The target is a zinc ribbon domain-containing protein from an Acidobacteriota bacterium.

Target sequence: MRSAGVENRCPVCQARFRGARICSRCGADLEPLMLLAVKAWQLRQAARQALEAGNVERALGFAIEAQGIQGTDGGEALRLLGAWLKTVCGSSSCCSSPR

Starting nanobody, numbered sequentially rather than by an antibody scheme: QVQLVESGGGLVQPRGSLRLSCAASGFSSGPLAMSWYRQAPGKEREMVSTILYNYEFPNYSDSVKGRFTISRDNAKNTVYLHMNSLKPEDTAVYYCNAEDDYGYPWGQGTQVTVSS

The predicted pose of the binder on its target:
Amino acid sequence: MRSAGVENRCPVCQARFRGARICSRCGADLEPLMLLAVKAWQLRQAARQALEAGNVERALGFAIEAQGIQGTDGGEALRLLGAWLKTVCGSSSCCSSPR
Amino acid sequence: QVQLVESGGGLVQPRGSLRLSCAASGFSSGPLAMSWYRQAPGKEREMVSTILYNYEFPNYSDSVKGRFTISRDNAKNTVYLHMNSLKPEDTAVYYCNAEDDYGYPWGQGTQVTVSS
Repeated sequence: MRSAGVENRCPVCQARFRGARICSRCGADLEPLMLLAVKAWQLRQAARQALEAGNVERALGFAIEAQGIQGTDGGEALRLLGAWLKTVCGSSSCCSSPR
Repeated sequence: QVQLVESGGGLVQPRGSLRLSCAASGFSSGPLAMSWYRQAPGKEREMVSTILYNYEFPNYSDSVKGRFTISRDNAKNTVYLHMNSLKPEDTAVYYCNAEDDYGYPWGQGTQVTVSS
């Protein structure tokens, strides 16, 4: 996600937080939120790697899971590309990516 | 285009230290995340550490937690990996990676070799 206007808020108390591990308003541990963001990042990387290998079905699965954790514009683009490729090529690698 | 250049790799003795650098250029507003990955011969690339733009605390894989520290210098668009207490199993090519709207570029990698 590249939006400069996106604001992090504590999922417990909705207070704005500045990226610290512990919410300063309610004391909630925000490490689980960070770990979900890291997992979504890893899934988007896995989706790209699967597309490069021609594994459209795996790429689509990773992209769907990533968007379920943390929706981003880049992740949605990956999901749409995977869905399109699956429609035109089935689940095989017969339609290699342009690069 | 975004480019990432890793540096700082080399040959080091066990329990030694190294600092890797990843200089990023071409970002119009800076990357949303930067990560270090590594790939040992015959193994799949694995995440080592990640730092997200909006979080003050980084994430580490269990194999490096307590030994490696990631930090960033936003003014220079540079991320560092401070590696301490190095072990032979840390021998790998280390890659940095970044997320932005136009793709997830990789650098060419820097070799770290920990001699036994």

All structures and binding outcomes here are computed predictions, with no measured affinities behind them.

## Step 1: Tyr55Trp/Asp101Tyr

In the binder's CDR2, Tyr55 lay against the target's Phe17, Leu33 and Met34, while Asp101 in CDR3 had no lasting partner. The double replacement scored level with the starting design, which remained the running best. Trp55 added the target's Gly19 and Tyr101 grazed Asp73 and Gly74, but binder Asn54 lost a backbone hydrogen bond to target Asn8. Gains and losses may have cancelled.

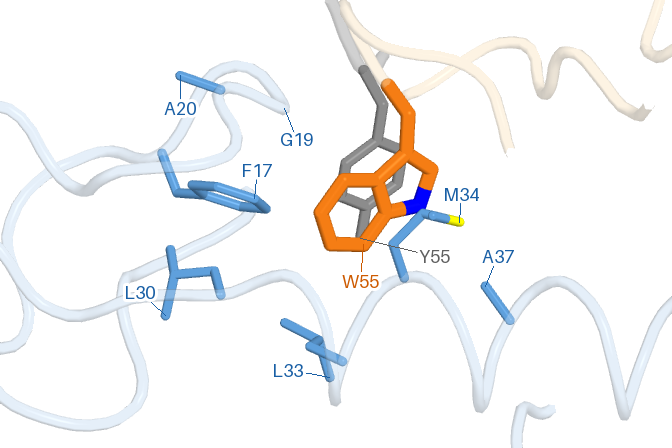
Tyr55Trp near Phe17, Leu33 and Met34, with the old side chain gray, the new one orange and target residues blue. Throughout, dashed lines are the polar contacts of just the one model drawn; the description keeps to bonds found in a majority of the models.

## Step 2: Ser35Arg

Ser35, in the binder's CDR1, rested against the target's Trp41. With arginine there, the design was predicted to bind far worse and was dropped. No reliable binding arrangement emerged, perhaps because a long, charged side chain could not fit where serine had.

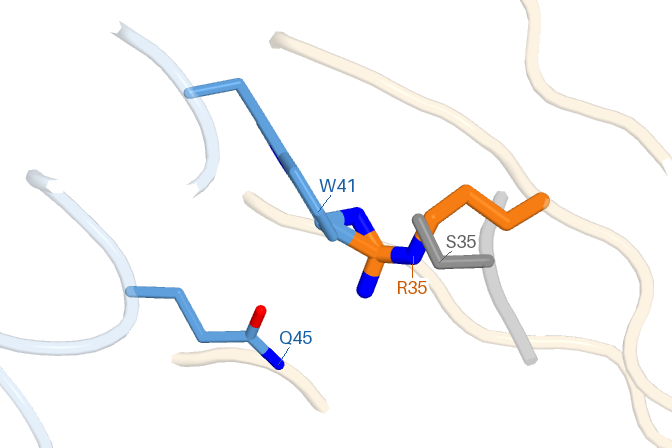
Ser35Arg beside the target's Trp41 and Gln45.

## Step 3: Asn59Tyr

The binder's Asn59, in CDR2, touched only Val38 on the target. This variant scored far above the start and became the running best. Tyr59 spread across the target's Met34, Leu35 and Val38, and the binder's framework Met47 gained Val38, Trp41 and Gln42. An aromatic ring probably covered this greasy stretch of helix better than a short, polar amide.

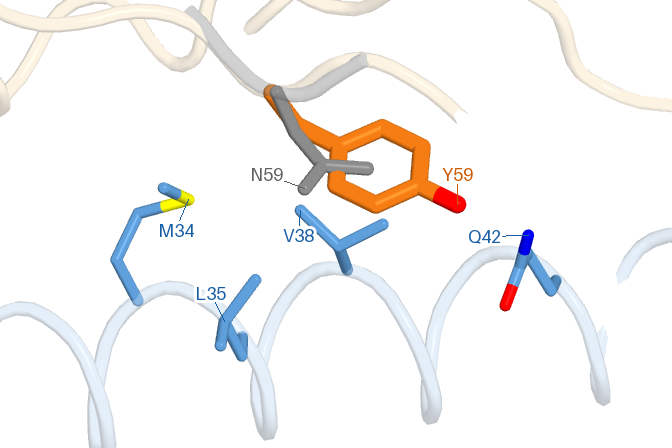
Asn59Tyr with the target's Met34, Leu35, Val38 and Gln42.

## Step 4: Ser28Val

Ser28 in the binder's CDR1 made no regular contact with the target. Predicted binding was essentially unchanged, and serine stayed. Valine found no partner either, and although polar contacts appeared in CDR3, they brought no evident benefit.

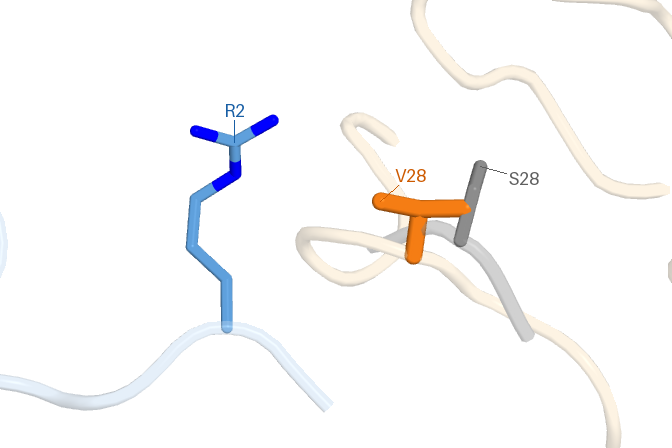
Ser28Val shown with the target's Arg2.

## Step 5: Glu99Leu

The binder's Glu99, in CDR3, leaned on the target's Trp41 and formed a salt bridge with Arg44. The leucine variant was expected to be a much weaker binder and was discarded. It could not be placed on the target with confidence. Leucine offers neither charge nor hydrogen bonding, so this site probably needed polar chemistry.

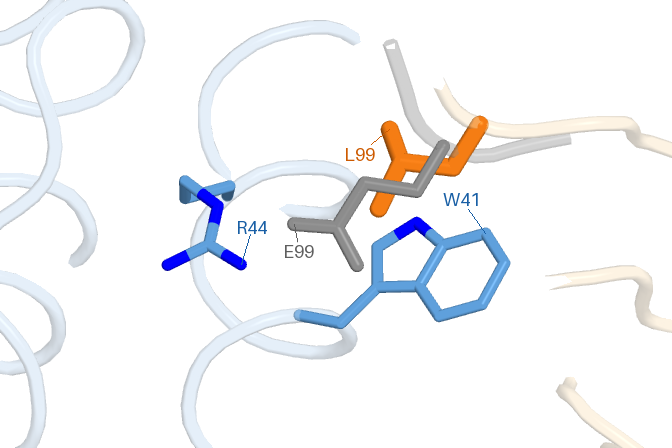
Glu99Leu laid onto the earlier design's pose, near the target's Trp41 and Arg44.

## Step 6: Tyr59Phe

This replacement removed the hydroxyl from the binder's Tyr59, which covered the target's Met34, Leu35 and Val38. It scored below the running best, so tyrosine stayed. Phenylalanine met the same residues, though binder Leu52 lost touch with target Met34. The hydroxyl apparently mattered, but no hydrogen bond was seen that would explain why.

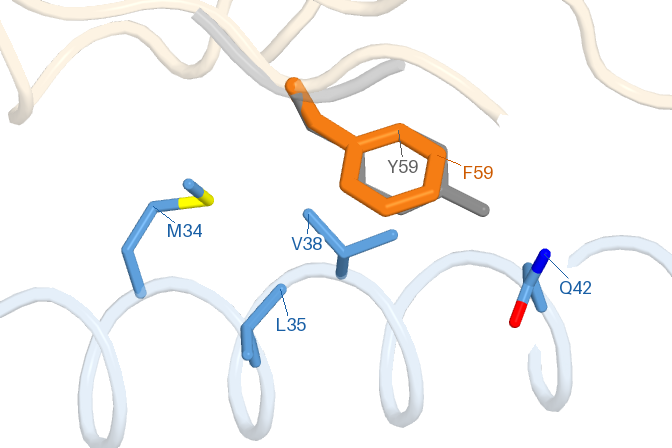
Tyr59Phe against the target's Met34, Leu35 and Val38.

## Step 7: Tyr55Trp/Asp101Tyr

This pair returned, now alongside Tyr59. In the running best, binder Tyr55 touched only the target's Met34, and Asp101 brushed Gly74. Predicted binding again held steady, and the pair was not adopted. Trp55 reached the target's Phe17, Gly19, Leu30, Leu33 and Met34, while Tyr101 had no stable contact. Either the wider coverage added little or the second replacement offset it.

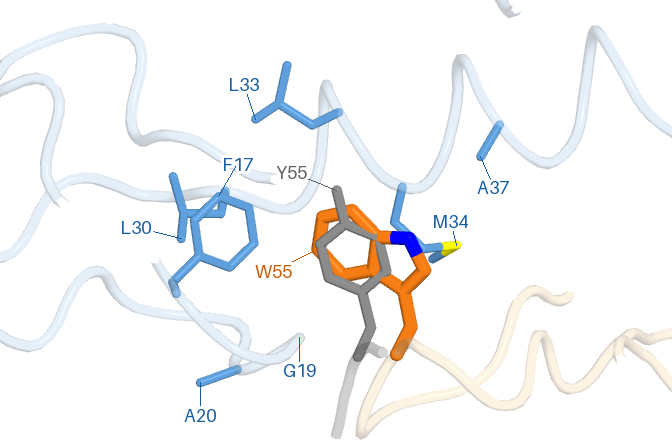
Tyr55Trp among the target's Phe17, Gly19, Leu30, Leu33 and Met34.

## Step 8: Phe57Leu

The binder's Phe57, in CDR2, sat against the target's Ala20, Arg21, Glu31 and Met34. Leucine was predicted to bind worse and was not kept. It lost Ala20 while retaining the others, suggesting that a broad, flat ring better spanned the space between the target's loop and helix.

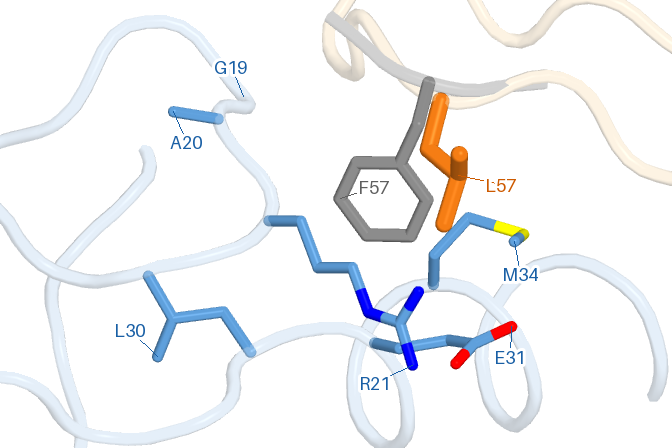
Phe57Leu near the target's Ala20, Arg21, Glu31 and Met34.

## Step 9: Phe57His/Glu99Trp

Here the binder gave up both Phe57, between the target's loop and helix, and Glu99, beside its Trp41 and Arg44. The variant fell far below the running best and was set aside. No dependable pose was found. Losing glutamate may have sufficed, as with leucine earlier, but the more polar ring at 57 could also have contributed.

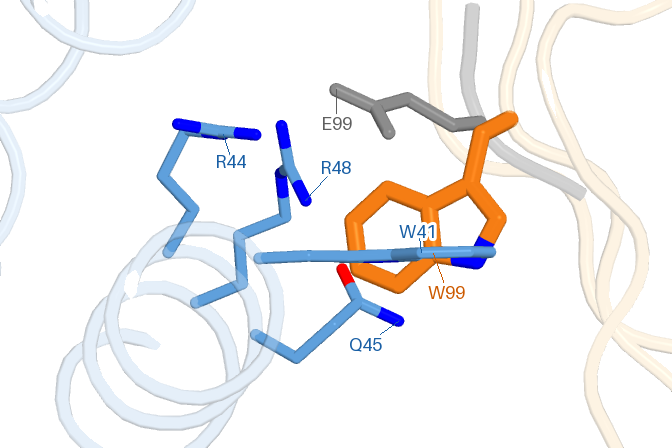
Glu99Trp laid onto the earlier design's pose, with the target's Trp41, Arg44, Gln45 and Arg48.

## Step 10: Tyr55Trp

The binder's Tyr55, touching just the target's Met34, was now replaced alone. The result was expected to be a stronger binder and became the running best. Trp55 contacted the target's Phe17, Gly19, Leu30, Leu33 and Met34, and binder Glu99 gained a hydrogen bond to target Trp41. The larger indole ring probably filled this hydrophobic patch more completely. Comparison with step 7 suggested that Asp101Tyr had masked the benefit.

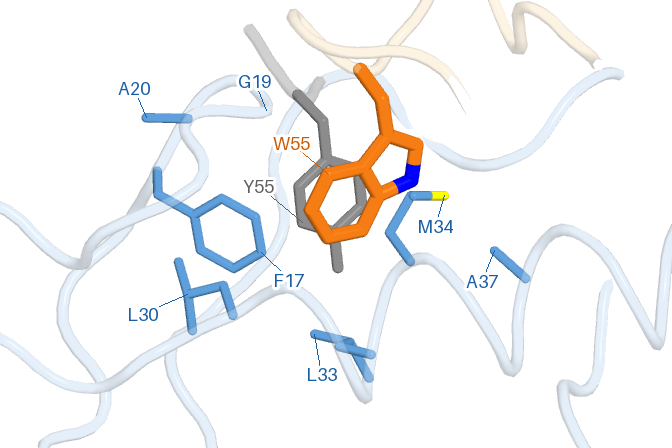
Tyr55Trp with the target's Phe17, Gly19, Leu30, Leu33 and Met34.

## Step 11: Asp100Val/Tyr102Gln

Neither Asp100 nor Tyr102, both in the binder's CDR3, consistently touched the target. The pair scored above the running best and was carried forward. The new residues made no lasting contact either, so the contacts did not explain the gain. An effect on loop shape or charge was possible, but neither replacement could be credited separately.

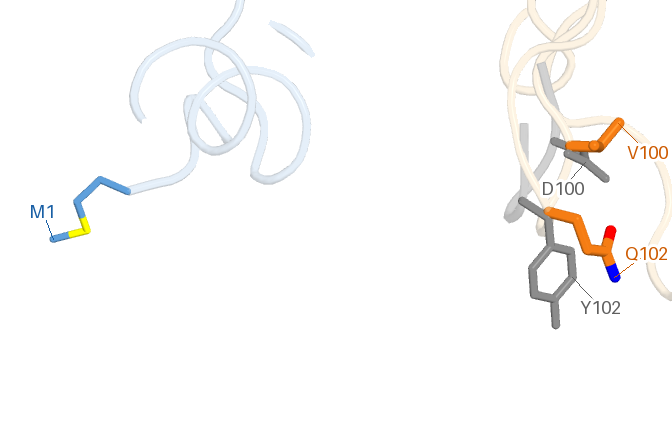
Asp100Val/Tyr102Gln shown with the target's Met1.

## Step 12: Trp55Asn/Glu56Val

Binder Trp55 covered the target's Phe17, Gly19, Leu33 and Met34. Its neighbour Glu56 lay against the target's Gly19 and Ala20, with a backbone-to-backbone hydrogen bond to Gly19. Predicted binding was much worse, and both replacements were rejected. The binder shifted: Asn55 kept only Met34, hydrogen bonding to its backbone, and Val56 touched Phe17 and Gly19 without the old bond. Losing the large ring was a plausible cause, though valine may have shared the blame.

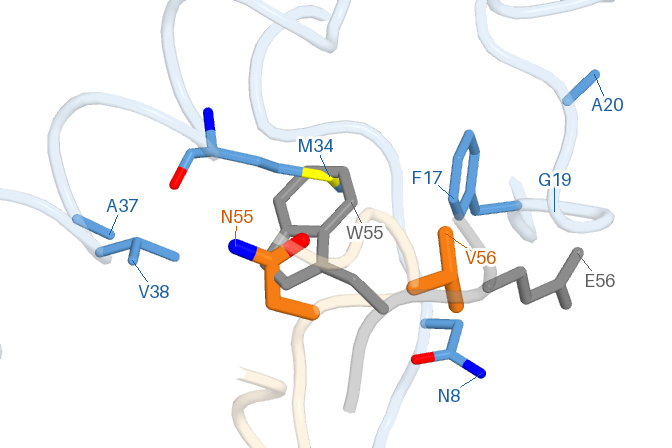
Trp55Asn/Glu56Val near the target's Phe17, Gly19, Ala20 and Met34.

## Step 13: Thr50Gln/Glu99Phe

Thr50 in the binder's CDR2 skimmed the target's Val38 and Trp41, while Glu99 touched and hydrogen bonded to Trp41. This variant scored far below the running best and went no further. Its placement on the target was uncertain. Again a nonpolar residue at 99 accompanied a steep drop, although the longer glutamine might also have crowded the interface.

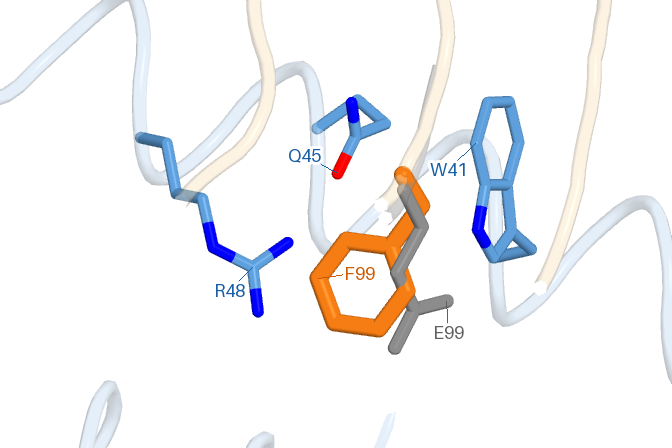
Glu99Phe laid onto the earlier design's pose, near the target's Trp41, Gln45 and Arg48.

## Step 14: Ala33Val

The binder's Ala33, in CDR1, was another neighbour of the target's Trp41. Valine scored about the same, so alanine remained. Val33 still met that ring, which gained binder Tyr37 as a contact and lost Leu52. A little extra bulk seemed to be tolerated without adding anything.

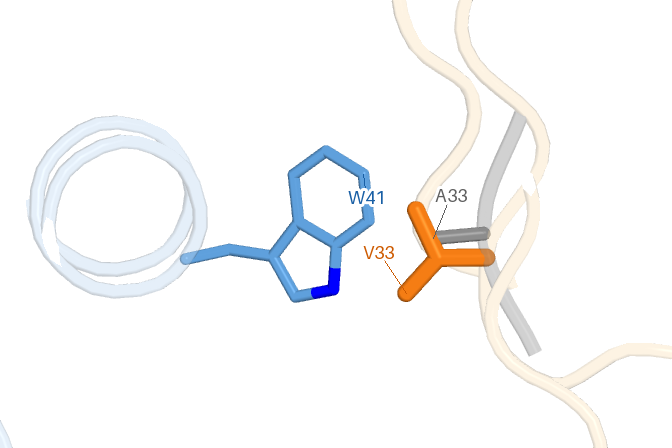
Ala33Val against the target's Trp41.

## Step 15: Thr50Val

Binder Thr50, in light contact with the target's Val38 and Trp41, traded its hydroxyl for a methyl group. The design was expected to be a weaker binder, and threonine was retained. Val50 pressed more fully on both residues, but binder Met47 lost Val38, Glu99 lost its packing on Trp41, and Tyr104 lost Gln45. Closer packing at one spot may have unsettled the surrounding fit.

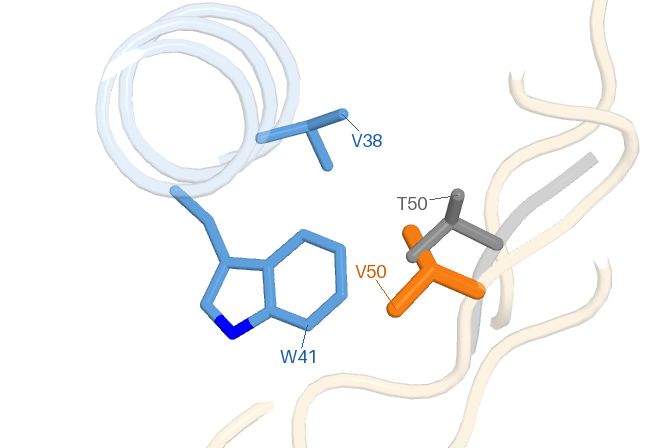
Thr50Val beside the target's Val38 and Trp41.

## Step 16: Trp55Asp/Tyr104Gln

Binder Trp55 occupied the target's patch around Phe17 and Met34, while Tyr104 in CDR3 lay along the target's Gln45 and Arg48, hydrogen bonding to the latter. Replacing both was predicted to make binding far worse, and the running best stood. No trustworthy complex resulted. A charged aspartate would suit that oily patch poorly, but the effects of losing the two rings could not be separated.

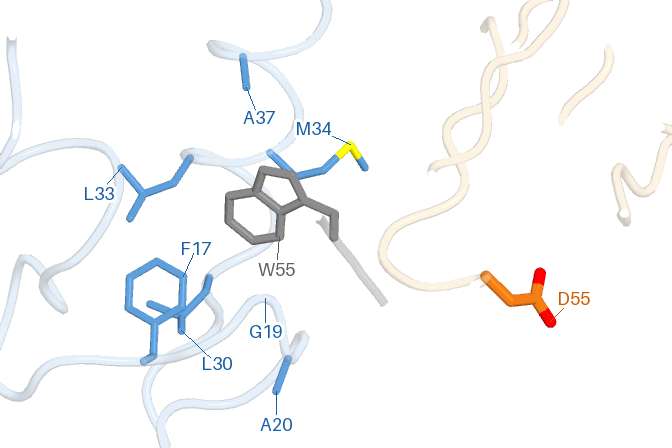
Trp55Asp laid onto the earlier design's pose, near the target's Phe17, Leu33 and Met34.

## Step 17: Glu56Arg

This replacement reversed the charge of binder Glu56, which touched the target's Gly19 and Ala20 and bonded to the Gly19 backbone. It scored on a par with the running best and was not taken up. Arg56 preserved those contacts and added packing and a hydrogen bond to the backbone of target Arg18. The main chain therefore seemed more important here than the charge.

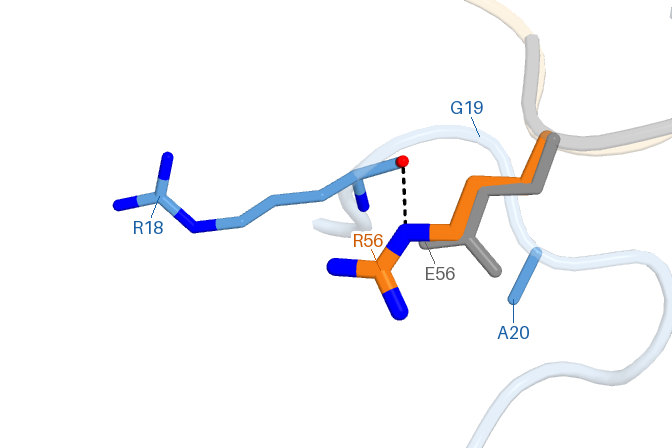
Glu56Arg along the target's Arg18, Gly19 and Ala20.

## Step 18: Ser35Trp/Ala98Leu

Binder Ser35 touched the target's Trp41, and Ala98 in CDR3 lightly met Trp41 and Gln45. The bulkier pair was expected to be a far weaker binder and was dropped. Trp35 reached the target's Val38 and Trp41, while Leu98 had no regular partner. Binder Glu99 regained its salt bridge to Arg44, but Met47 lost Trp41 and Tyr104 lost its bond to Arg48. Crowding at 35 would fit the earlier arginine result, though leucine's share was unknown.

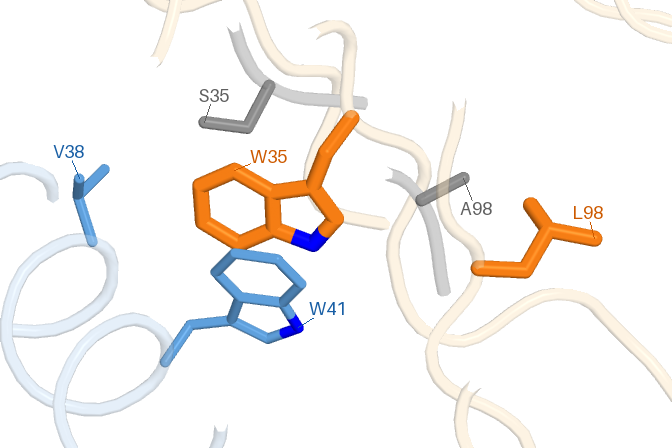
Ser35Trp/Ala98Leu near the target's Val38 and Trp41.

## What the predictions favored

The overall best design came from step 11 and carried Tyr55Trp/Asn59Tyr/Asp100Val/Tyr102Gln. It had a confidently modelled interface and was predicted to bind far better than the start.

Final sequence: QVQLVESGGGLVQPRGSLRLSCAASGFSSGPLAMSWYRQAPGKEREMVSTILYNWEFPYYSDSVKGRFTISRDNAKNTVYLHMNSLKPEDTAVYYCNAEVDQGYPWGQGTQVTVSS

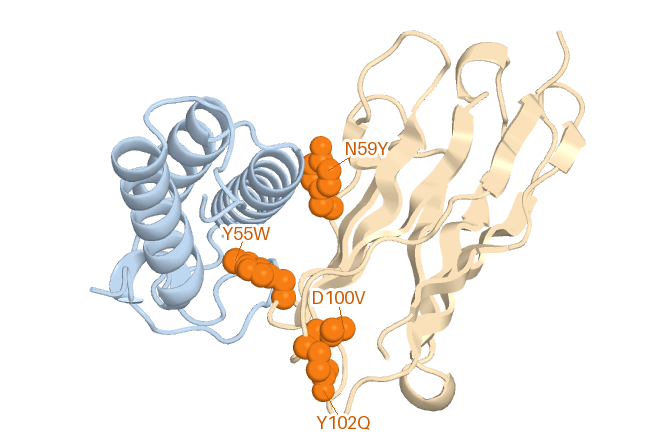
The final complex, with the target pale blue, the binder pale orange and side chains differing from the start as orange spheres.

The predictions favored large aromatic side chains in CDR2: tryptophan at 55 against the target's Phe17, Leu33 and Met34, phenylalanine at 57 between its loop and helix, and tyrosine at 59 over Met34, Leu35 and Val38. Binder position 56 accepted either charge with its backbone bond to the target's Gly19 intact.

Around the target's Trp41, they favored a small binder residue at 33, serine at 35, threonine at 50 and glutamate at 99, with Met47 and Leu52 supplying hydrophobic packing. Farther along the helix, binder Asn97 and Tyr104 hydrogen bonded to the target's Gln45 and Arg48, though neither was replaced alone.

The changes to avoid, by these predictions, were bulk at 35, nonpolar residues at 99, a smaller side chain at 57, loss of the hydroxyl at 50 or 59 and, judging from paired replacements, small polar residues at 55.